# Mutating a minibinder against a Pacearchaeota four helix bundle protein

The starting design was a 63-residue minibinder with four helices, set against a largely helical surface of a four helix bundle protein from Candidatus Pacearchaeota. The target sequence may represent one domain of that protein.

Target sequence: MKNYERCLRVYVNSMIICSSLKDIDKFEKYKGKFLDLLETMQTESYRIKDKERFAEILMRFDLAINKSHEDVFVWLERCTSAKTEKAYLNCLVEAKKIIDKYERFREFLEIRKSIEDKLQEVYLNARNRGFDNITGEREPSVKTH

Starting binder sequence: SRRERRRRAIRYVRVLHSPDPDASPEEKIRRLVAEASQADLAEVARVLSSPLGRRIRRRAAAQ

Here is the predicted structure of the unmutated complex.
């Protein structure tokens, strides 16, 4: 009896991975397993033993259900496909708006790392394509010389 | 009752996703897990995954 909390963590982590891989069928499978296990725990009167871990699990479930991290990856893919620097920057701005909102949930480290890894890939692609304003954080042009 | 549990869970989800300069989302979830019954937490997960949960998150994000 006893590994229910670890199983919940495995299921929610699998949801996050499936979301990153855009595997909708497996995402829904693991979501169902997560909810079914909560039902089993309730039916068996299982008491949560590690509330801090359960809070982390619930935070990850909320993130995985919230499609805003999927929307981030959609916008980042559009950055890679953009044909002009203007189109690239427009897509990057939209992705960053969602990332800024996502950062308010700061305990979703696996998703944050995945987003950061994808951002570096996007930046490298933009550099290789000869774009000038790679990160979108260009300061206004002020020359002192 | 089951209906009361769902009503509480909806309120929990609204609080969780409301803008709050004094409490991080992590702090809100930790407080929820510390204070709510386990049956309420299971219902919170069900509400989060429902169309209603999506509407709550989207409205909060628009603020």
């Amino acid at each position: 009896m006893k590994n229910y909390e670890r199983c919940l963590r495995v299921y929610v982590n699998s949801m996050i991975i499936c979301s990153s891989l855009k595997d909708i069928d497996k995402f829904e499978k693991y979501k169902g397993k997560f909810l079914d296990l909560l039902e089993t725990m309730q039916t068996e009167s299982y008491r949560i033993k590690d509330k801090e871990r359960f809070a982390e699990i619930l935070m990850r479930f909320d993130l995985a259900i919230n499609k805003s991290h999927e929307d981030v990856f959609v916008w980042l893919e559009r950055c890679t496909s953009a044909k002009t620097e203007k189109a690239y920057l427009n897509c990057l701005v939209e992705a960053k708006k969602i990332i800024d909102k996502y950062e308010r949930f700061r305990e979703f480290l696996e998703i944050r790392k995945s987003i950061e890894d994808k951002l570096q890939e996007v930046y490298l692609n933009a550099r290789n394509r000869g774009f000038d304003n790679i990160t979108g954080e260009r300061e206004p042009s002020v020359k002192t010389h | 009752s089951r209906r009361e549990r769902r009503r509480r869970a909806i309120r929990y989800v609204r609080v969780l996703h409301s803008p709050d300069p004094d409490a991080s989302p992590e702090e809100k979830i930790r407080r929820l897990v510390a204070e709510a019954s386990q049956a309420d937490l299971a219902e919170v997960a069900r509400v989060l995954s429902s169309p209603l949960g999506r509407r709550i998150r989207r409205r909060a994000a628009a603020q």

Binder helices 2 and 3 formed most of the interface. On helix 2, Ile29 and Val33 lay against target Lys51, Phe54, Ala55 and Met59. On helix 3, Leu41 met target Phe54, while Ala45, Leu48 and Ser49 gathered around target Phe61. Among the polar contacts, binder His17 hydrogen-bonded to target Asp62, and binder Arg30 and Arg46 formed salt bridges with target Glu52 and Glu39, respectively.

All structures and effects on binding were computed rather than measured. Each mutant was made from the parent sequence, the best design up to that point, and its mutations were carried forward only if it ranked higher.

## Leu16Asn and Ala39Leu

The Leu16Asn/Ala39Leu mutant's predicted affinity was far lower than the parent's. Binder Leu16 in helix 1 had only grazed target Asp62, as Ala39 in helix 3 had grazed target Gln42. The mutant could not be placed reliably, and such light contacts did not explain why.

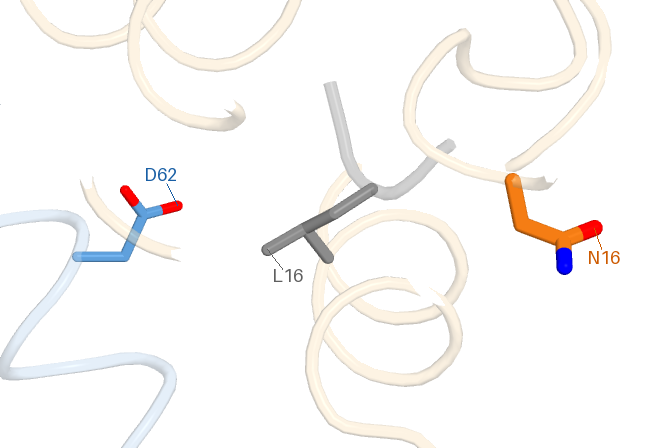
Leu16Asn overlaid on the parent's pose near target Asp62, with the old side chain gray, the new one orange and target residues blue. In every panel, a dashed line is a polar contact in that particular model; some don't hold up in repeat predictions, and the text doesn't count them.

## His17Lys and Pro25Arg

Against the parent sequence, His17Lys with Pro25Arg roughly tied on predicted affinity. Binder Lys17 replaced the histidine's hydrogen bond to target Asp62 with a salt bridge. Arg25 in helix 2 reached the same aspartate, where proline had made no lasting contact. Two positive charges sharing one carboxylate may have been redundant.

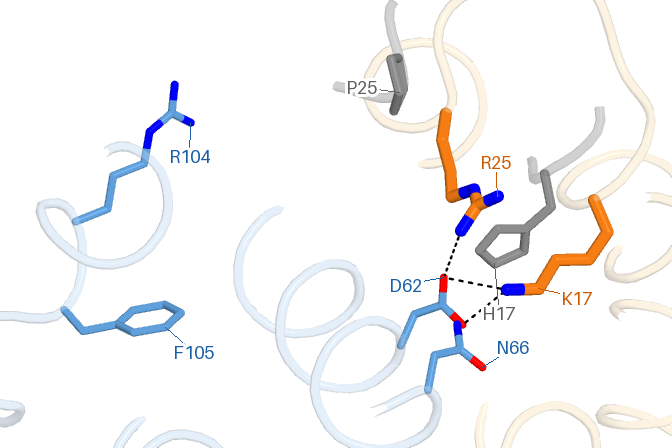
His17Lys and Pro25Arg with target Asp62, Asn66, Arg104 and Phe105.

## Ala34Asp and Ala45Ile

Modelling Ala34Asp with Ala45Ile gave essentially unaltered binding. On helix 3, Ile45 kept the alanine's contact with target Phe61 and added target Phe34, Leu38 and Leu58. Binder position 34 still only brushed target Lys51. The hydrophobic patch apparently had room for isoleucine, although the pair brought no net gain.

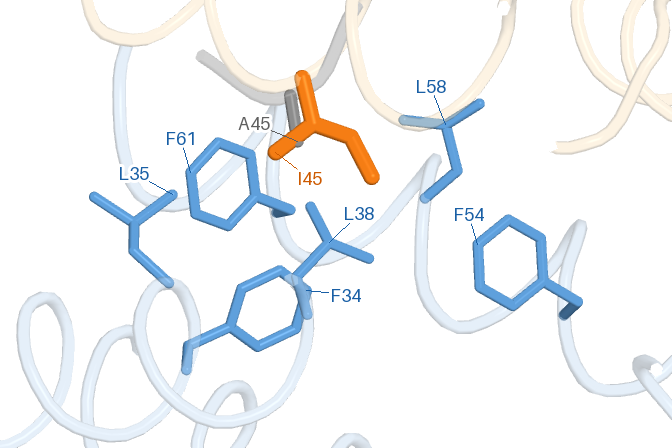
Ala45Ile among target Phe34, Leu38, Leu58 and Phe61.

## Gln38Arg and Leu48Pro

Carrying Gln38Arg and Leu48Pro, the binder was predicted to bind far worse than its parent. Binder Gln38 had hydrogen-bonded to the target backbone at Tyr46 and Ile48, and binder Leu48 had rested on target Phe61 and Asp62. No dependable pose emerged. Proline lacks a backbone amide hydrogen and may have disrupted helix 3, though the arginine could also have contributed.

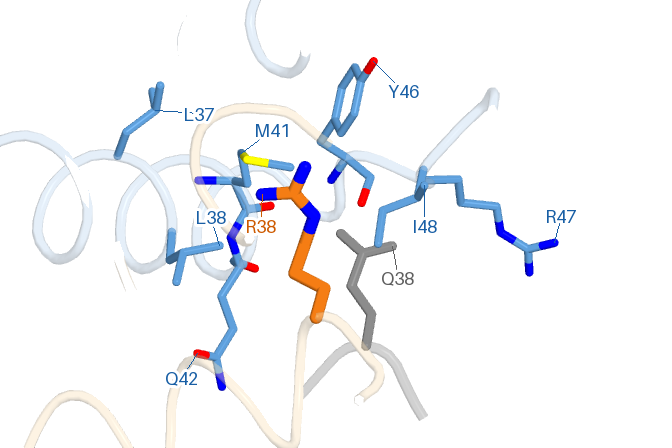
Gln38Arg overlaid on the parent's pose near target Tyr46, Arg47 and Ile48.

## Glu26Leu and Arg46Leu

With Glu26Leu and Arg46Leu, computed affinity was lower than the parent's. Leu26 in helix 2 kept contact with target Met59 and removed a negative charge near target Glu52. Leu46 in helix 3 traded the salt bridge to target Glu39 for packing against target Leu35. The lost bridge plausibly outweighed any relief from repulsion.

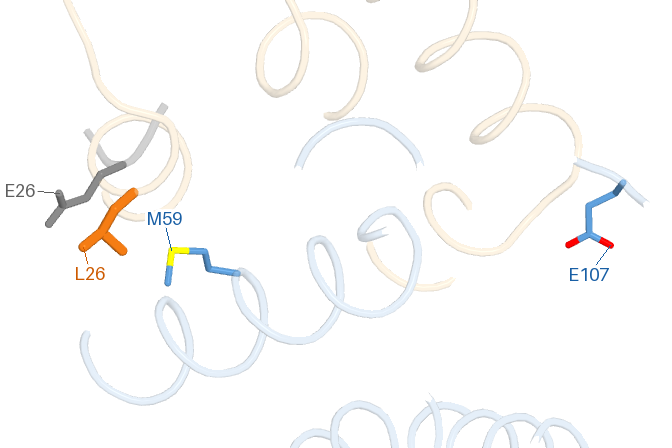
Glu26Leu with target Met59 and Glu107.

## His17Phe and Arg46Ala

The His17Phe/Arg46Ala mutant lost heavily to the parent on predicted affinity. Its placement was uncertain, and neither new side chain could reproduce the former polar contacts with target Asp62 and Glu39. This suggested that those acidic residues needed polar partners.

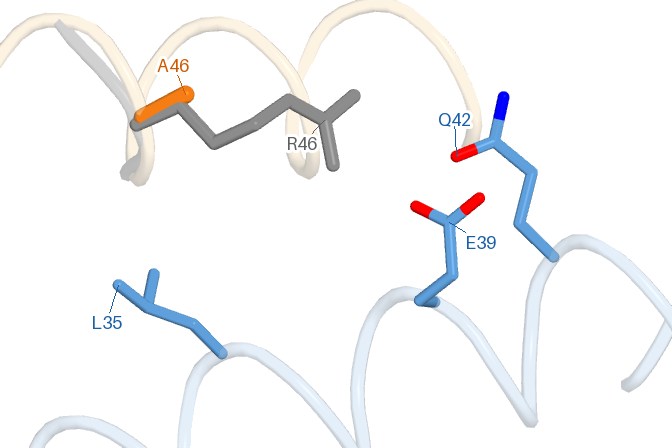
Arg46Ala overlaid on the parent's pose near target Leu35, Glu39 and Gln42.

## Arg5Tyr and Arg30Asn

The prediction for Arg5Tyr with Arg30Asn was severely impaired binding, with no convincing pose. Arg5 in helix 1 had made no stable target contact, whereas Arg30 in helix 2 had paired with target Glu52. Asparagine is shorter and neutral, making loss of that salt bridge the likelier cause.

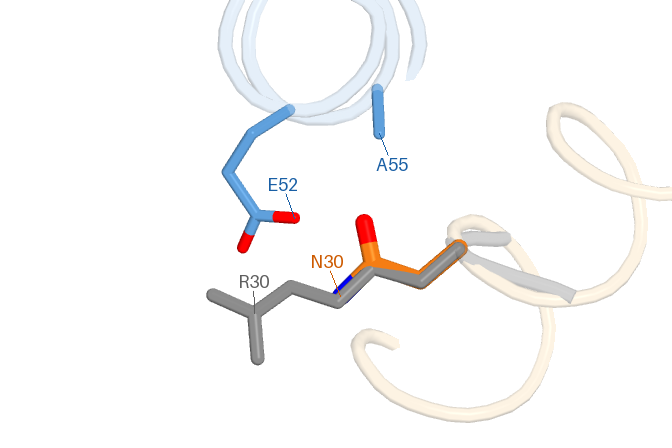
Arg30Asn overlaid on the parent's pose near target Glu52 and Ala55.

## Pro25Arg and Arg54Phe

Carrying Pro25Arg and Arg54Phe, the binder was predicted to bind better than its parent. Neither original residue had engaged the target consistently. Now the pose shifted, binder Arg25 formed a salt bridge with target Asp62, and binder Phe54 in helix 4 settled against target His69, Phe73 and Ile111.

An aromatic ring suits such an aromatic and aliphatic patch and probably helped anchor helix 4. Pro25Arg had earlier appeared in a tie, but with a different partner, so neither contribution was isolated. This mutant became the parent sequence.

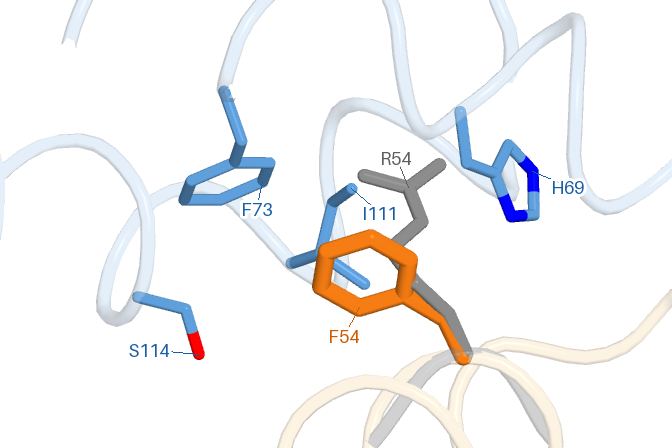
Arg54Phe near target His69, Phe73 and Ile111, with the earlier binder overlaid on the mutant's pose.

## Val33Trp and Ala45Tyr

The Val33Trp/Ala45Tyr mutant's modelled affinity fell far below that of the new parent. Binder Val33 had nestled against target Lys51, Phe54 and Ala55, and binder Ala45 against target Phe61. No reliable pose remained, perhaps because large rings at these closely packed sites held the helices away from the target.

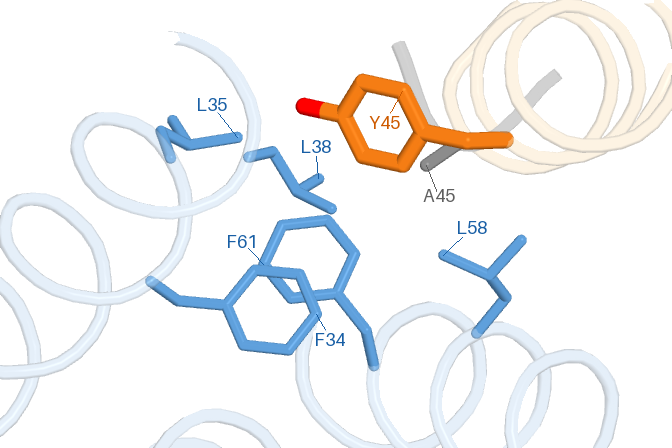
Ala45Tyr with target Phe34, Leu38, Leu58 and Phe61.

## Val33Arg and Pro51Tyr

Against the parent, Val33Arg with Pro51Tyr lost by a wide margin on computed affinity. The complex was poorly defined. Arginine put a long, charged side chain where valine had met target Phe54 and Ala55, a likely mismatch. Replacing helix 4's Pro51, which had touched target Glu107, may have added to the cost.

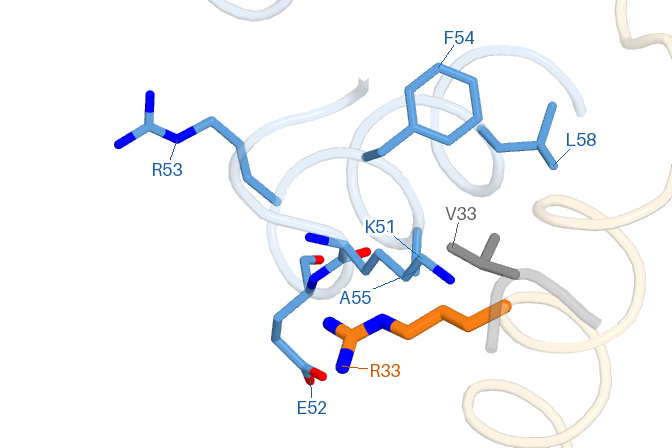
Val33Arg overlaid on the parent's pose near target Lys51, Phe54 and Ala55.

## Arg25Lys and Phe54Arg

Modelling Arg25Lys with Phe54Arg gave greatly impaired binding and no trustworthy pose. Restoring arginine at binder position 54 removed the ring that had met target His69, Phe73 and Ile111. Binder Lys25 kept a positive charge but may have reached target Asp62 less well than arginine.

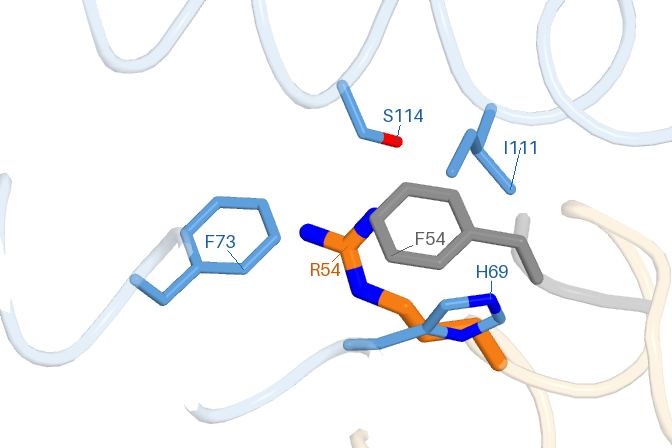
Phe54Arg with target His69, Phe73, Ile111 and Ser114.

## Leu32Phe and Ala42Ser

With Leu32Phe and Ala42Ser, the binder was expected to bind far worse than its parent. Both positions had been at the fringe of contact. Phe32 in helix 2 now pressed on target Leu58, and Ser42 in helix 3 hydrogen-bonded to the backbone of target Leu38. However, binder Gln38 exchanged its hold on the target's Tyr46 and Ile48 loop for contacts with target Met41 and Gln42. The new interactions may have displaced more useful ones.

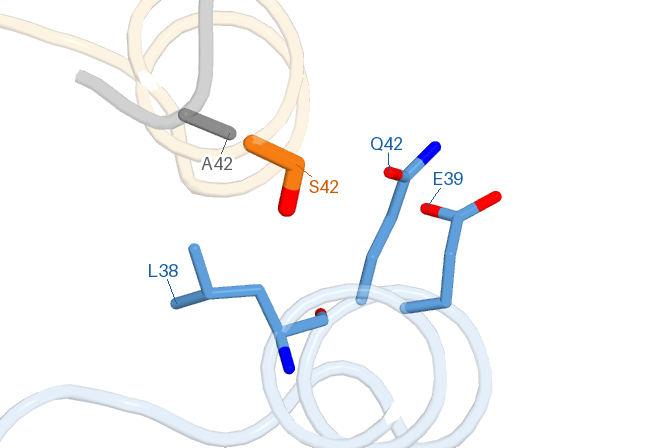
Ala42Ser with target Leu38, Glu39 and Gln42.

## Pro51Ser and Arg58Leu

The predicted affinity of the Pro51Ser/Arg58Leu mutant was about the same as the parent's. On helix 4, Ser51 touched target Glu110 where proline had touched target Glu107, and Leu58 lost the arginine's glancing contact with target Phe73. Both sites seemed tolerant, but neither mutation was kept.

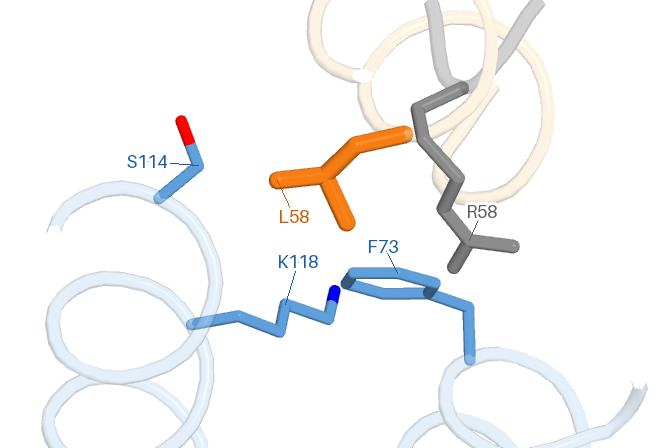
Arg58Leu with target Phe73, Ser114 and Lys118.

## Ala45Val and Ser49Asn

Ala45Val with Ser49Asn finished roughly level with the parent on computed affinity. On helix 3, Val45 reached target Leu38 as well as Phe61, while Asn49 gave up the serine's packing against target Phe61 and Ile65 for a hydrogen bond to target Lys31. Again, a branched aliphatic residue seemed to fit at binder position 45.

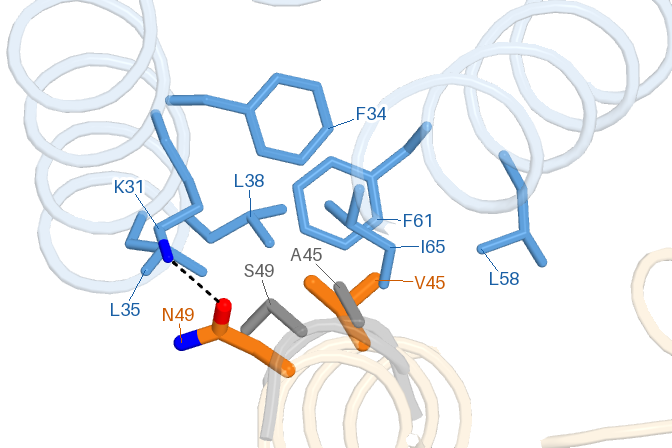
Ser49Asn and Ala45Val with target Lys31, Leu38, Phe61 and Ile65.

## Arg25Asn and Val33Leu

For Arg25Asn with Val33Leu, the model returned sharply impaired binding and no settled pose. Neutral asparagine could not preserve the salt bridge to target Asp62. Leucine remained hydrophobic, but its length and branching may have fitted poorly beside target Phe54 and Ala55. Either mutation could have been responsible.

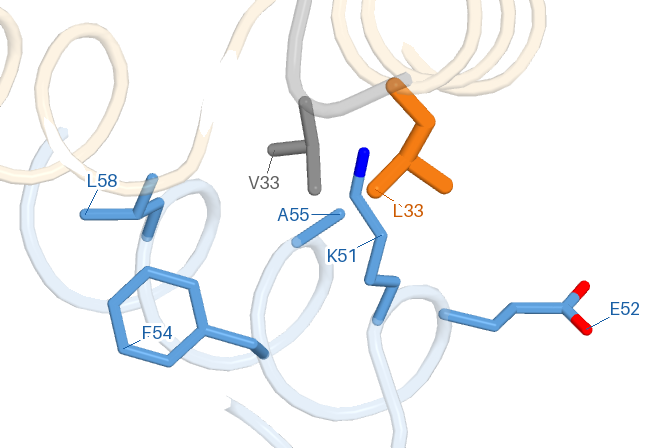
Val33Leu with target Lys51, Phe54, Ala55 and Leu58.

## Arg30Ile and Arg57Phe

Carrying Arg30Ile and Arg57Phe, the binder was predicted to bind far worse than its parent. Binder Ile30 lost the salt bridge to target Glu52 and scarcely reached target Ala55. On helix 4, Phe57 lay against target Asn66 and Glu70 but lacked the arginine's hydrogen bond to target His69. Hydrophobic groups seemed poor substitutes at these polar sites.

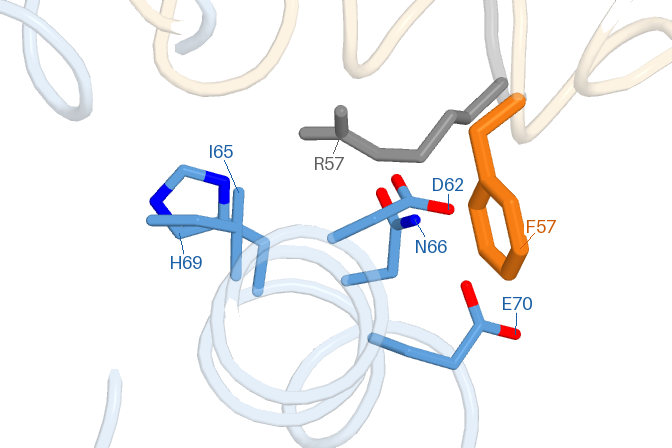
Arg57Phe with target Asn66, His69 and Glu70.

## Ile29Trp and Val33Asp

With Ile29Trp and Val33Asp, modelled affinity was far lower than the parent's, and the pose was uncertain. Binder Ile29 had fitted against target Ala55, Leu58 and Met59, a helical turn from binder Val33. Tryptophan may have crowded this surface, while burying aspartate would probably have carried a steep cost in lost hydration.

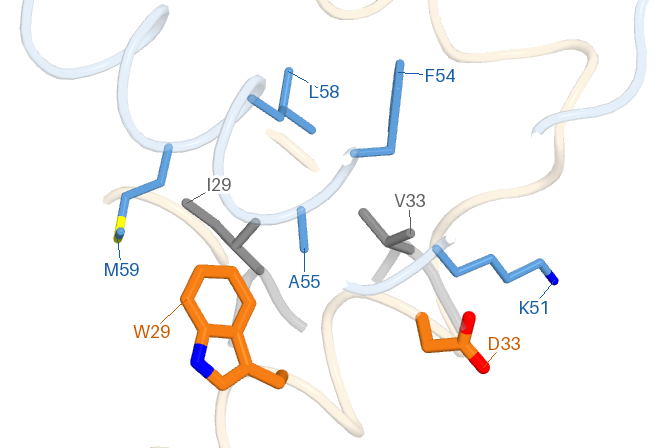
Ile29Trp and Val33Asp overlaid on the parent's pose near target Phe54, Ala55, Leu58 and Met59.

## Ala42Leu and Leu48Phe

The Ala42Leu/Leu48Phe mutant lost to the parent on predicted affinity. On helix 3, Leu42 leaned on target Leu38 and Glu39, and Phe48 added target Leu58 to the existing contacts with target Phe61 and Asp62. Yet the salt bridge from binder Arg25 to target Asp62 disappeared, suggesting that the added bulk disturbed a valuable interaction.

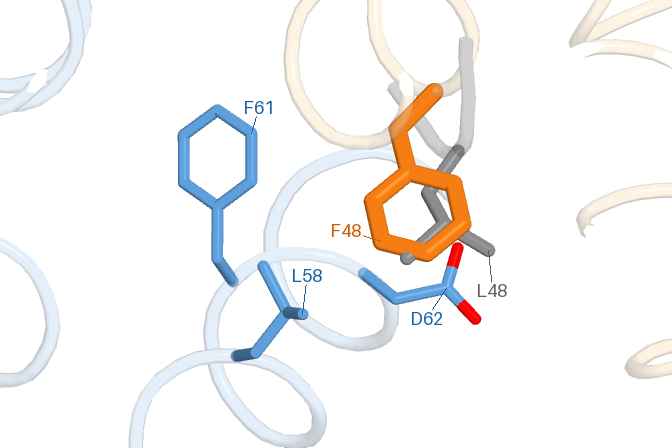
Leu48Phe with target Leu58, Phe61 and Asp62.

## Gln38Phe and Leu52Val

Modelling Gln38Phe with Leu52Val gave improved binding. Binder Phe38 surrendered the glutamine's hydrogen bonds to the target backbone but lodged among target Leu38, Met41, Gln42, Tyr46, Ile48 and Phe54. Binder Ala39 also came to rest on target Gln42.

Position 52 in helix 4 made no persistent target contact before or after. Filling the largely hydrophobic pocket with a ring was therefore the likelier source of the gain, although the mutations were not tested separately. Both were kept.

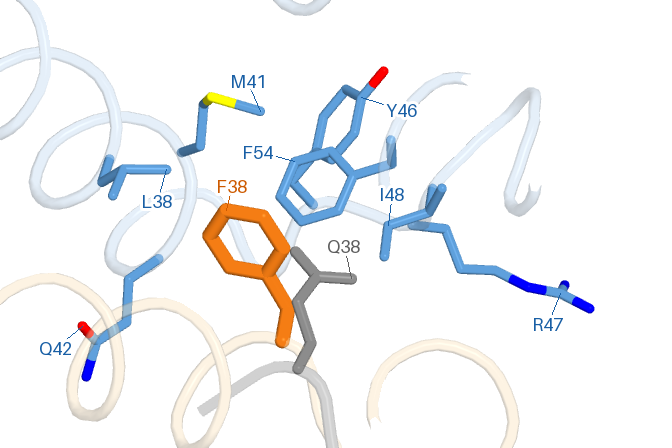
Gln38Phe among target Leu38, Met41, Gln42, Tyr46, Ile48 and Phe54.

## The resulting design

The best design carried Pro25Arg, Gln38Phe, Leu52Val and Arg54Phe. It ranked far above the starting design, and its interface was predicted with confidence.

Final binder sequence: SRRERRRRAIRYVRVLHSPDPDASREEKIRRLVAEASFADLAEVARVLSSPVGFRIRRRAAAQ

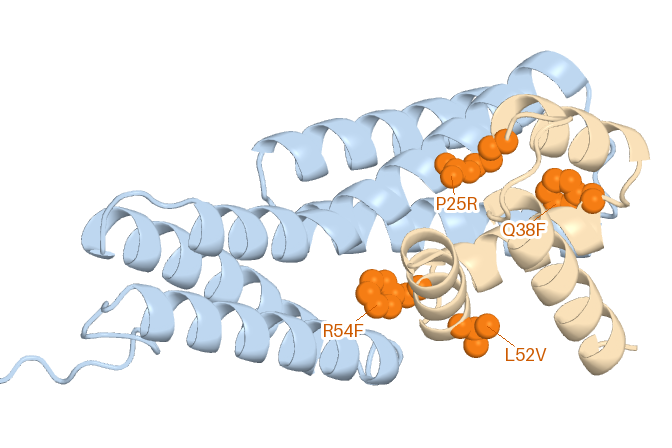
The whole final complex, with the target pale blue, the binder pale orange and side chains that differ from the start as orange spheres.

## What this target wants from a binder

The predictions favored aromatic anchors at binder position 38, in the pocket by the target's Tyr46 and Ile48 loop, and at position 54, against target His69, Phe73 and Ile111. Between them, they favored aliphatic side chains: binder Ile29, Val33, Leu41, Ala45 and Leu48 along the target helix bearing Phe54, Ala55, Leu58, Met59 and Phe61. Binder position 45 also tolerated valine or isoleucine.

Around this core, the preferred designs matched the target's acids, with binder His17 and Arg25 at target Asp62, binder Arg30 at target Glu52, and binder Arg46 at target Glu39. Binder Arg57 supplied hydrogen bonds to target Asn66 and His69.

Because mutations came in pairs, lessons about single positions remained inferences. Within that limit, the predictions argued against replacing binder Val33, putting large rings at positions 29 or 45, introducing proline into helix 3, and giving up the salt bridges for extra packing.